Changes to an antibody Fv against the AKT5 KHA domain

The target is the KHA domain of the probable potassium channel AKT5 from Arabidopsis thaliana: VGGVYPARVTISGEASSSGKVVKLPDSLEELIEIGEKKLGFVATKILSREGAEIDDIRIIRDGDFLLLLKVS

The starting binder is an antibody Fv: VH: EVQLLESGGGLVQPGGSLRLSCAASGFSFSNYGMSWVRQAPGKGLEWVSSINMEGDKTYYADSVKGRFTISRDNSKNTLYLQMNSLRAEDTAVYYCARDPGYLPPLEYWDWVWGQGTTVTVSS VL: QAVLTQPASLSASPGASASLTCTLRSGISVDDYYIYWYQQKPGSPPQYLLRYFSDSVKQQGSGVPSRFSGSKDASANAGILLISGLQSEDEADYYCMIRLDKARVFGGGTKLTVL

Predicted complex (target, then binder):
């Protein structure tokens, strides 16, 4: 449960990868941009570990694993 | 068709106030951050303010901080800029712009600009 | 020192190429930023052209011809907009922009004349 601490999340381009830990920014636009820079590909969607599409930054919790989908 | 239509510009005296509106259509307004960008006559572009998609994070250029307030009403697909304590140097065309952002399904990653509304601050 | 510096004007012939530069001030590195590019014709709002971070991380605006491309010159600390095969309709003002923390910072613009 997110709370008093700054949220940190793991981002990855592949579900099997350990990914990279980043501070959760204020917006989805910023999160995608951070992921593009760190992962080295242009991204179009953010998915949860369970494969659900995330379209609201406010539902992301500390420790979440976020999958960024590459532009095909 | 994606459209942004600004209104509320006009002639105002220094120290006065104006409220600009930007009506959005053709896209899911609540999924995008928005910005105001201005352009003084014969000059370049100057970022004024931005707001996140929820409306709870706002950012301002130093030149307008404390005088201008950005807000949005997602139920009305409308972005606002309240401008107080206006100065001659605020004279410009004010553009409403959709920042690039994440949109499921992703259709638009481009900035989209309105046609602008003119604010003239003159005695 | 301005955050982004662009030359005020540039001229080139139809069919030639124009290389428009956007130089970041000392203390910030071009390698860390997307460089956004915009075209503005007289009497019209700006239009987004493209953004460039690296050869693998870049995005062309919808409907923007491939003769517009982005790059960087790290030794000059600059972003570059290349316009090849210049056409008369490319005559316009061109602005670069970066996102610096939460702010958006524009360059002063370059007027491209096609003669």
């Amino acid at each position: 449960v997110g709370g008093v601490y700054p949220a940190r999340v793991t981002i990855s381009g592949e579900a099997s990868s350990s990914g990279k830990v980043v501070k959760l920014p204020d917006s989805l636009e910023e999160l995608i941009e951070i992921g593009e820079k760190k992962l080295g590909f242009v991204a179009t969607k953010i998915l949860s570990r369970e494969g659900a599409e995330i379209d609201d930054i406010r539902i992301i919790r500390d420790g979440d694993f976020l999958l960024l989908l590459k532009v095909s | 068709e994606v459209q942004l239509l600004e209104s509320g510009g006009g002639l105002v005296q220094p120290g006065g106030s104006l409220r600009l509106s930007c009506a959005a259509s053709g896209f899911s307004f609540s999924n995008y951050g928005m910005s105001w960008v201005r352009q003084a006559p014969g000059k370049g572009l100057e970022w004024v303010s931005s707001i996140n998609m929820e409306g709870d994070k706002t950012y301002y250029a130093d030149s307008v901080k404390g005088r201008f307030t950005i807000s949005r009403d997602n139920s009305k697909n409308t972005l606002y800029l309240q401008m107080n304590s206006l100065r001659a140097e605020d004279t410009a065309v004010y553009y409403c712009a959709r920042d690039p952002g994440y949109l499921p399904p992703l259709e638009y990653w481009d900035w989209v600009w309105g046609q602008g509304t003119t604010v003239t601050v003159s005695s | 020192q301005a955050v982004l510096t662009q030359p005020a004007s540039l001229s080139a012939s139809p069919g030639a190429s124009a290389s428009l530069t956007c130089t970041l001030r000392s203390g910030i590195s071009v390698d860390d930023y997307y460089i956004y590019w915009y075209q503005q014709k007289p009497g019209s709002p700006p239009q987004y052209l493209l953004r460039y971070f690296s050869d693998s991380v870049k995005q062309q605006g919808s409907g923007v011809p491939s003769r517009f491309s982005g790059s960087k010159d790290a030794s000059a600390n600059a972003g570059i907009l290349l316009i090849s095969g210049l056409q008369s309709e490319d005559e316009a003002d061109y602005y670069c922009m970066i996102r610096l923390d939460k702010a958006r910072v524009f360059g002063g613009g370059t007027k491209l004349t096609v003669l």

The site centers on a target helix bearing acidic E29, E30, E33 and E36, nonpolar L28 and I32, and basic K37. Target D26 lies just before it, and a loop from G40 to A43 leads on to T44 in a strand. Numbering is sequential along each chain, with no antibody scheme. All structures and binding effects here come from computation, not experiment. Each design is compared with the template, the best design so far, which at first is the starting binder.

What does light-chain V57S do in CDR-L2? Predicted affinity decreases sharply. The valine rests against target E36, G40 and F41, whereas the serine design has no reliable placement. A small polar side chain probably cannot replace that packing.

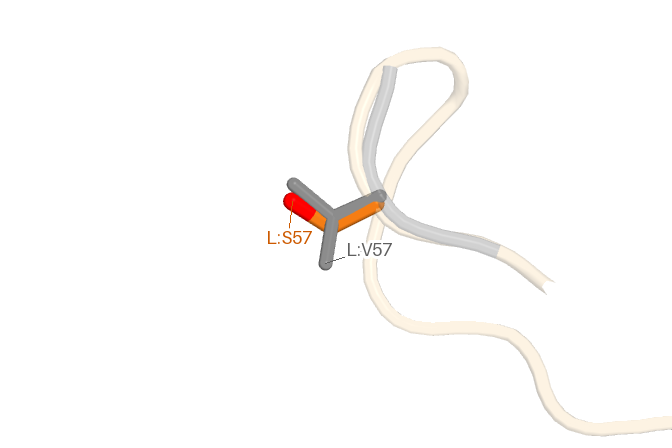
Light-chain V57S with the old binder laid onto the new pose; close-ups show old side chains gray, new ones orange and any target residues blue. These views use one predicted model apiece and draw its polar contacts as dashes; the text follows the consensus of the predictions, so the two can differ.

How does heavy-chain E54I fare in CDR-H2? Predicted affinity probably decreases. Glutamate forms a salt bridge with target R58 but sits near the like charge of D56. Isoleucine only packs against R58, so the lost attraction may outweigh the relief from repulsion.

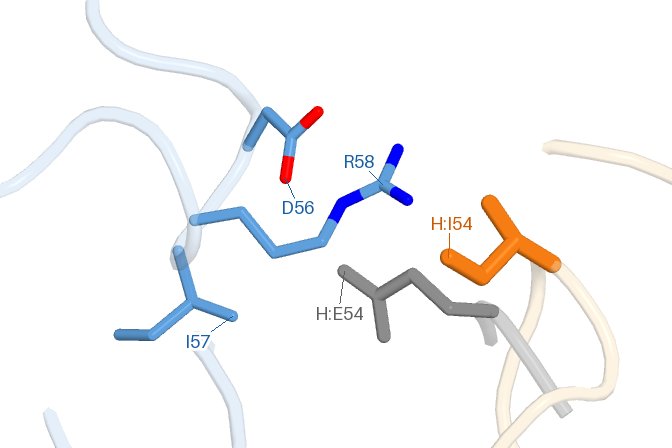
Heavy-chain E54I with target D56, I57 and R58.

What follows from heavy-chain Y102D with light-chain F53Q? The pair is predicted to impair binding severely. The tyrosine lies against target I32 and T44, and the phenylalanine against K37; with both replaced, no dependable pose emerges. Lost packing and an added acid near an acidic helix could both contribute.

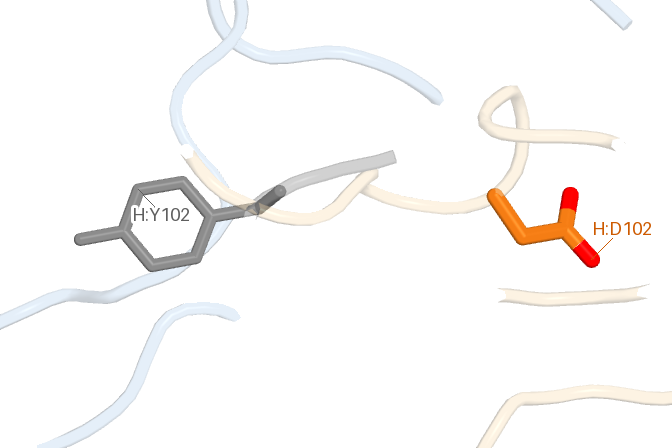
Heavy-chain Y102D, with the old binder overlaid on the new pose.

What about heavy-chain M53N and Y102S? Predicted affinity is about the same. Asparagine drops a marginal contact with target D55, and serine merely grazes E29 instead of covering I32 and T44. The pose shifts, and heavy-chain Y108 gains hydrogen bonds to target E36 and the A43 backbone, perhaps compensating.

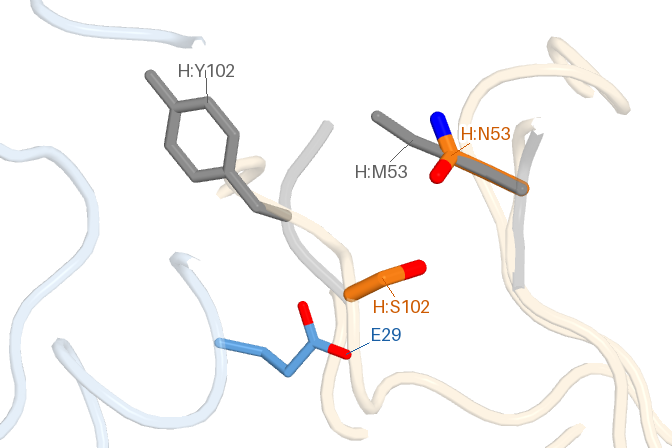
Heavy-chain Y102S and M53N with target E29, the old binder overlaid on the new pose.

How do heavy-chain Y102W and light-chain R99A affect binding? The design is predicted to bind far more weakly. It cannot be placed with confidence. Alanine removes a salt bridge to target E33, while tryptophan may not fit where tyrosine meets I32 and T44; their effects cannot be separated.

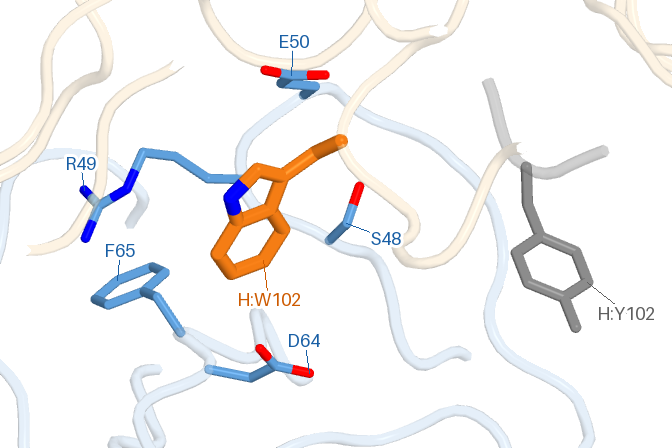
Heavy-chain Y102W with target S48, R49, E50, D64 and F65, the old binder overlaid on the new pose.

What happens with heavy-chain G101N, Y102P and W109R in CDR-H3? The design is predicted to bind more tightly and becomes the template. Asparagine makes no lasting contact, while proline packs against target E29 and I32. Where tryptophan only brushes target A43 and T44, arginine pairs with E36 and hydrogen-bonds to the A43 backbone. Compact packing and opposite charge plausibly suit this helix, but the gain belongs to the set.

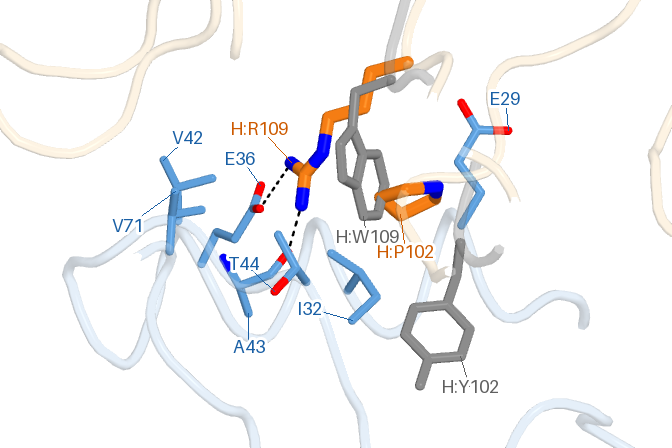
Heavy-chain Y102P and W109R with target E29, I32, E36, A43 and T44.

What do heavy-chain S30R, E54I and P104L do together? Predicted binding hardly moves. Position 30 stays out of contact, isoleucine gives up the bridge to target R58, and leucine loses most of proline's packing at T44 and K45. New contacts, including light-chain R99 with target E30, may offset this.

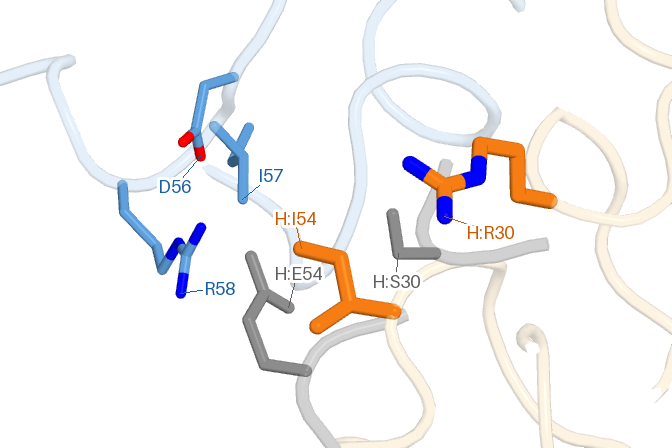
Heavy-chain E54I and S30R with target D56, I57 and R58.

How does heavy-chain R109L compare? Predicted affinity stays level. The arginine's bonds to target E36 and A43 disappear, but heavy-chain Y108 hydrogen-bonds to both. A neighbor can apparently stand in for the arginine.

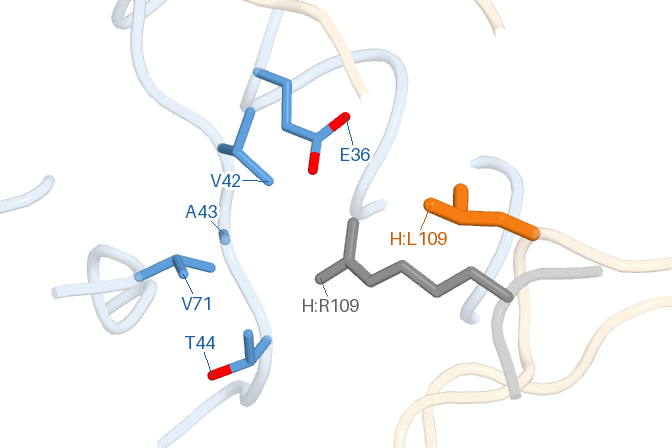
Heavy-chain R109L with target E36, V42, A43, T44 and V71.

What comes of heavy-chain Y59R and D99R with light-chain Y34R? They are predicted to impair binding. The arginines bridge to target D26, E29 and the E33 and E36 pair, respectively, replacing tyrosine hydrogen bonds and a repulsion. However, light-chain R99 and K102 lose their respective bridges to target E29 and E30, suggesting that the added charges compete with existing ones.

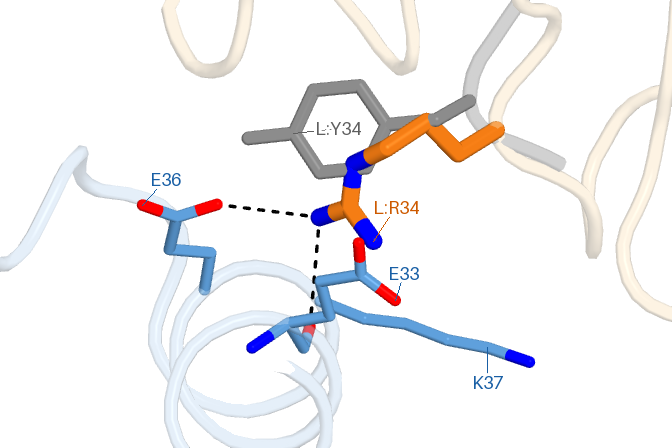
Light-chain Y34R with target E33, E36 and K37.

What is the effect of heavy-chain P100N? The design is predicted to bind about as tightly as the template. Both side chains lie against target E29, so the proline ring seems dispensable here.

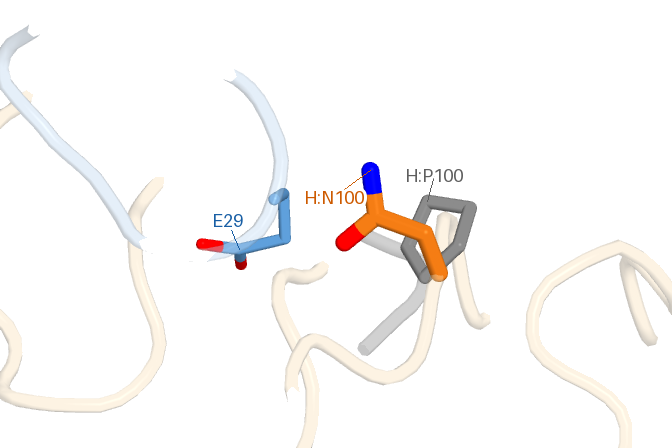
Heavy-chain P100N with target E29.

How do light-chain R51Y and R99N fare? Predicted affinity decreases steeply. In the template, framework R51 pairs with target E36, and CDR-L3 R99 with target E29 and E33. The neutral replacements yield no trustworthy pose, suggesting that the acidic helix needs at least one of these charges.

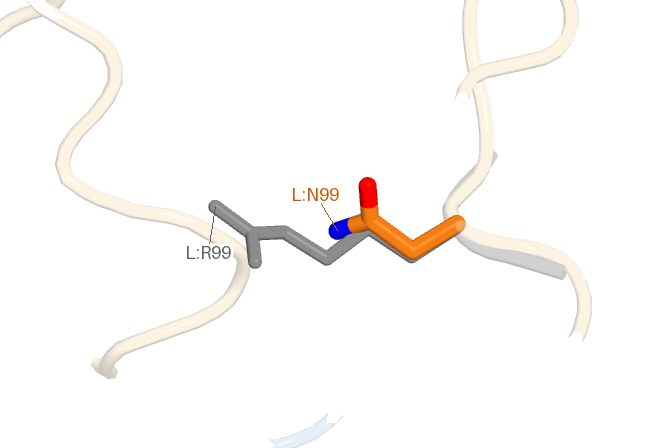
Light-chain R99N, with the old binder overlaid on the new pose.

What about light-chain V57Q? It is predicted to impair binding greatly. Like serine, glutamine leaves the placement uncertain. With both a small and a long polar residue failing, the patch at target E36, G40 and F41 appears to favor nonpolar packing.

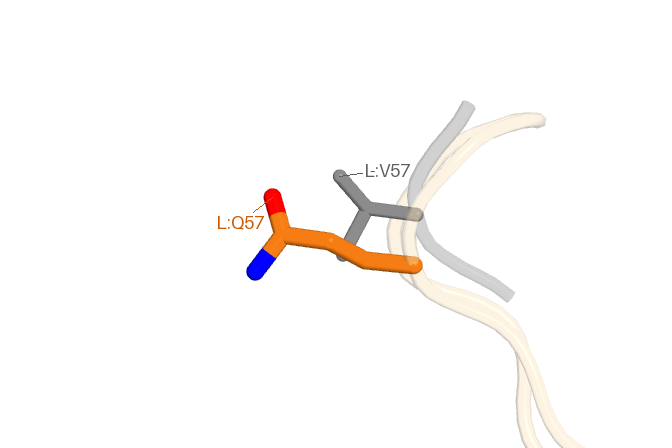
Light-chain V57Q, with the old binder overlaid on the new pose.

What does heavy-chain P104L do alone? Predicted affinity increases slightly, and the change joins the template. Proline's packing against target T44 and K45 goes, leucine makes no steady contact, and heavy-chain R109 settles against T44. The contacts do not clearly explain the gain.

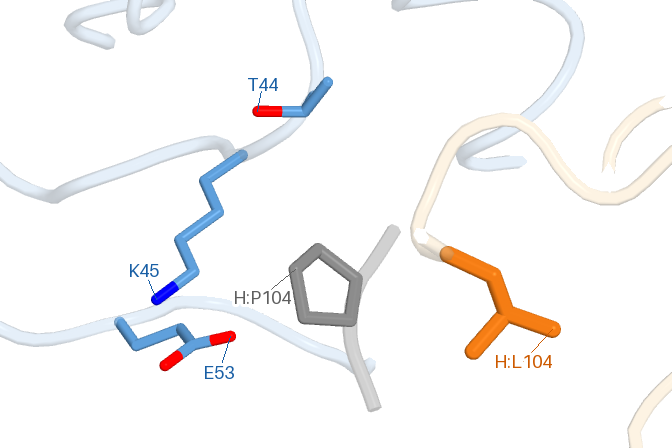
Heavy-chain P104L with target T44, K45 and E53.

What follows from heavy-chain M53K with light-chain R99K? The design is predicted to bind far more tightly, and both changes enter the template. Unlike methionine, heavy-chain K53 bridges to target E29. Light-chain K99 pairs only with target E33, where arginine spans E29 and E33. Giving each acid its own partner may help, though neither change is tested alone.

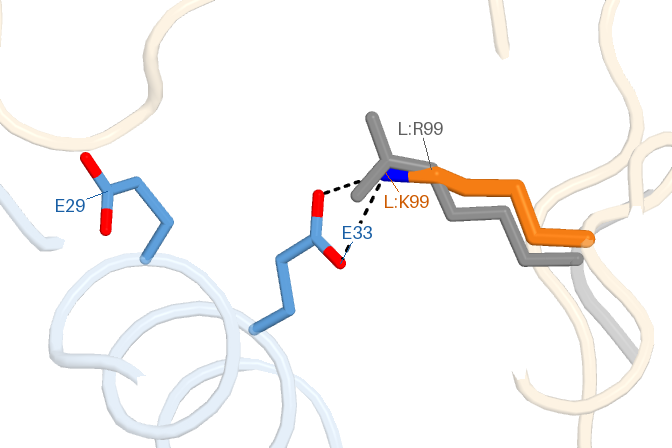
Light-chain R99K with target E29 and E33.

How does heavy-chain P102H fare with light-chain F53D and K58Y? Predicted affinity decreases greatly. Histidine hydrogen-bonds to target E36, aspartate still meets K37, and tyrosine loses a faint contact with V42. Meanwhile heavy-chain L103 leaves target L28 and I32, and binder acids approach target E29 and E30. Lost packing and repulsion are plausible causes.

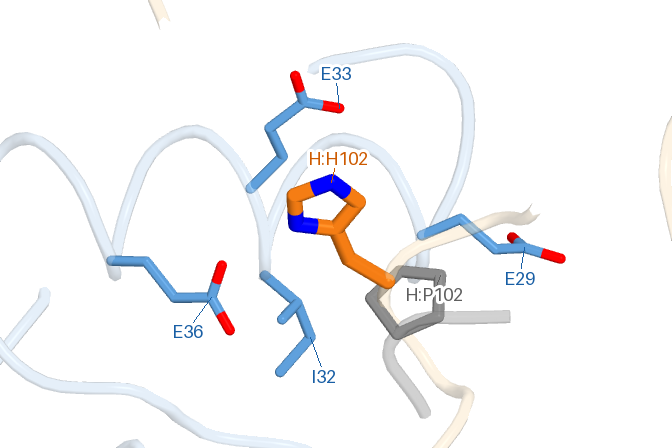
Heavy-chain P102H with target E29, I32, E33 and E36.

What happens with heavy-chain P102W? The design is predicted to bind more weakly. Tryptophan keeps proline's contacts with target E29, I32 and E33, reaches E36 and hydrogen-bonds to E33. Its bulk seems to displace other residues, since heavy-chain L103 and L106 lose target I32 and V71, and light-chain D32 loses its backbone hydrogen bond to target K37.

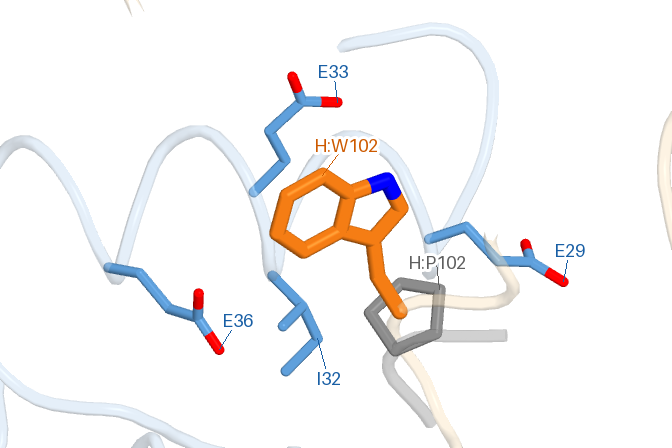
Heavy-chain P102W with target E29, I32, E33 and E36.

What do heavy-chain L104N and light-chain F53Y do? Predicted binding is essentially unchanged. The leucine has little contact to lose, and tyrosine covers target K37 as phenylalanine does. Heavy-chain K53 loses its bridge to target E29, perhaps balanced by a new one from light-chain R51 to target E33.

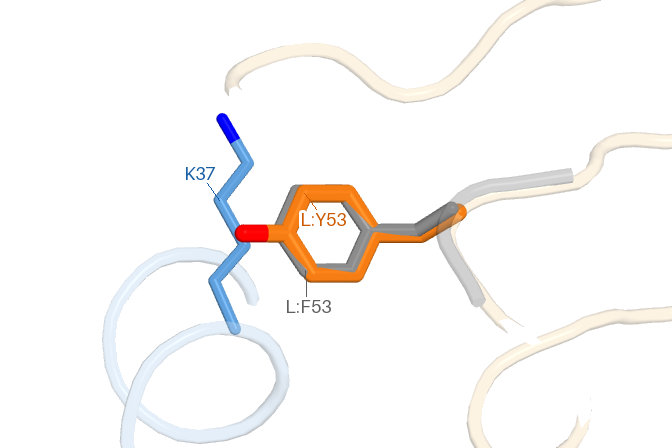
Light-chain F53Y with target K37.

How does heavy-chain K53R compare? Predicted affinity holds steady. Arginine keeps the salt bridge with target E29, so either positive side chain appears to serve.

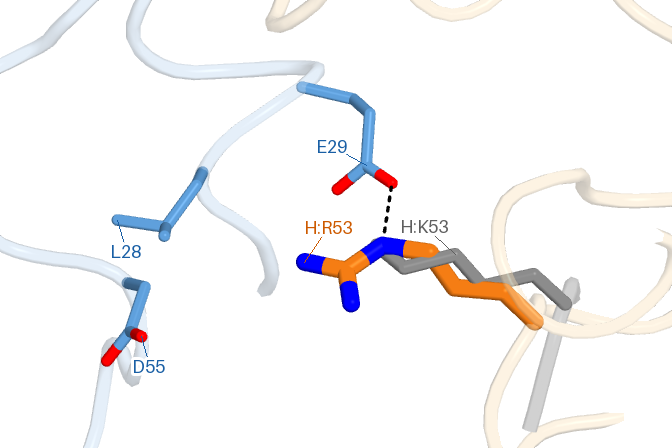
Heavy-chain K53R with target L28, E29 and D55.

What is the effect of light-chain F53Y alone? The design is predicted to bind much like the template. Either ring lies against target K37, and the hydroxyl seems to add little.

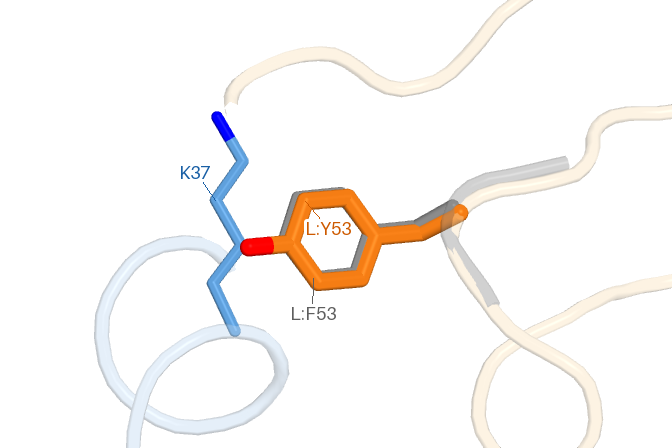
Light-chain F53Y with target K37.

The best design carries heavy-chain M53K, G101N, Y102P, P104L and W109R with light-chain R99K, and is predicted to bind far more tightly than the start: VH: EVQLLESGGGLVQPGGSLRLSCAASGFSFSNYGMSWVRQAPGKGLEWVSSINKEGDKTYYADSVKGRFTISRDNSKNTLYLQMNSLRAEDTAVYYCARDPNPLLPLEYRDWVWGQGTTVTVSS VL: QAVLTQPASLSASPGASASLTCTLRSGISVDDYYIYWYQQKPGSPPQYLLRYFSDSVKQQGSGVPSRFSGSKDASANAGILLISGLQSEDEADYYCMIKLDKARVFGGGTKLTVL

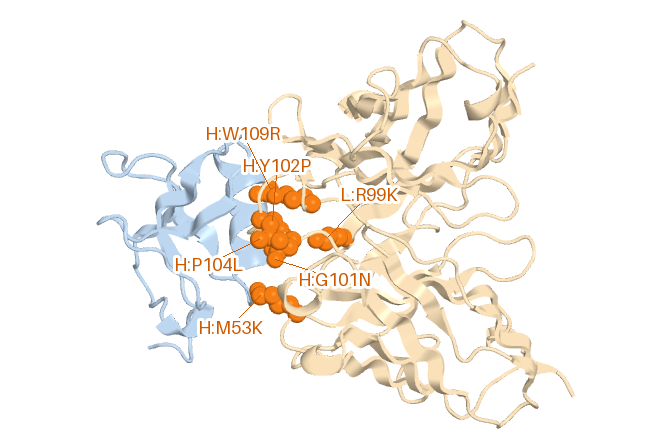
The final complex, with the target pale blue, the binder pale orange and side chains that differ from the start as orange spheres.

The predictions favor positive side chains spread along the target's acids: lysine or arginine at heavy-chain 53 for E29, light-chain K99 for E33, and light-chain K102 for D26 and E30. Target E36 takes a hydrogen bond from light-chain Y34 and a salt bridge from heavy-chain R109, although that arginine is replaceable.

They also favor close packing beside these charges. Heavy-chain P102 and L103 cover the helix around target I32, light-chain V57 fits against target E36, G40 and F41, and phenylalanine or tyrosine at light-chain 53 meets target K37. Heavy-chain 100 and 104 are more tolerant.

The predictions argue against polar residues at light-chain 57, tryptophan at heavy-chain 102, and combinations that remove the charge at light-chain 99, bring acids toward the helix or crowd it with extra arginines. A new contact may be worth little if it displaces those already there.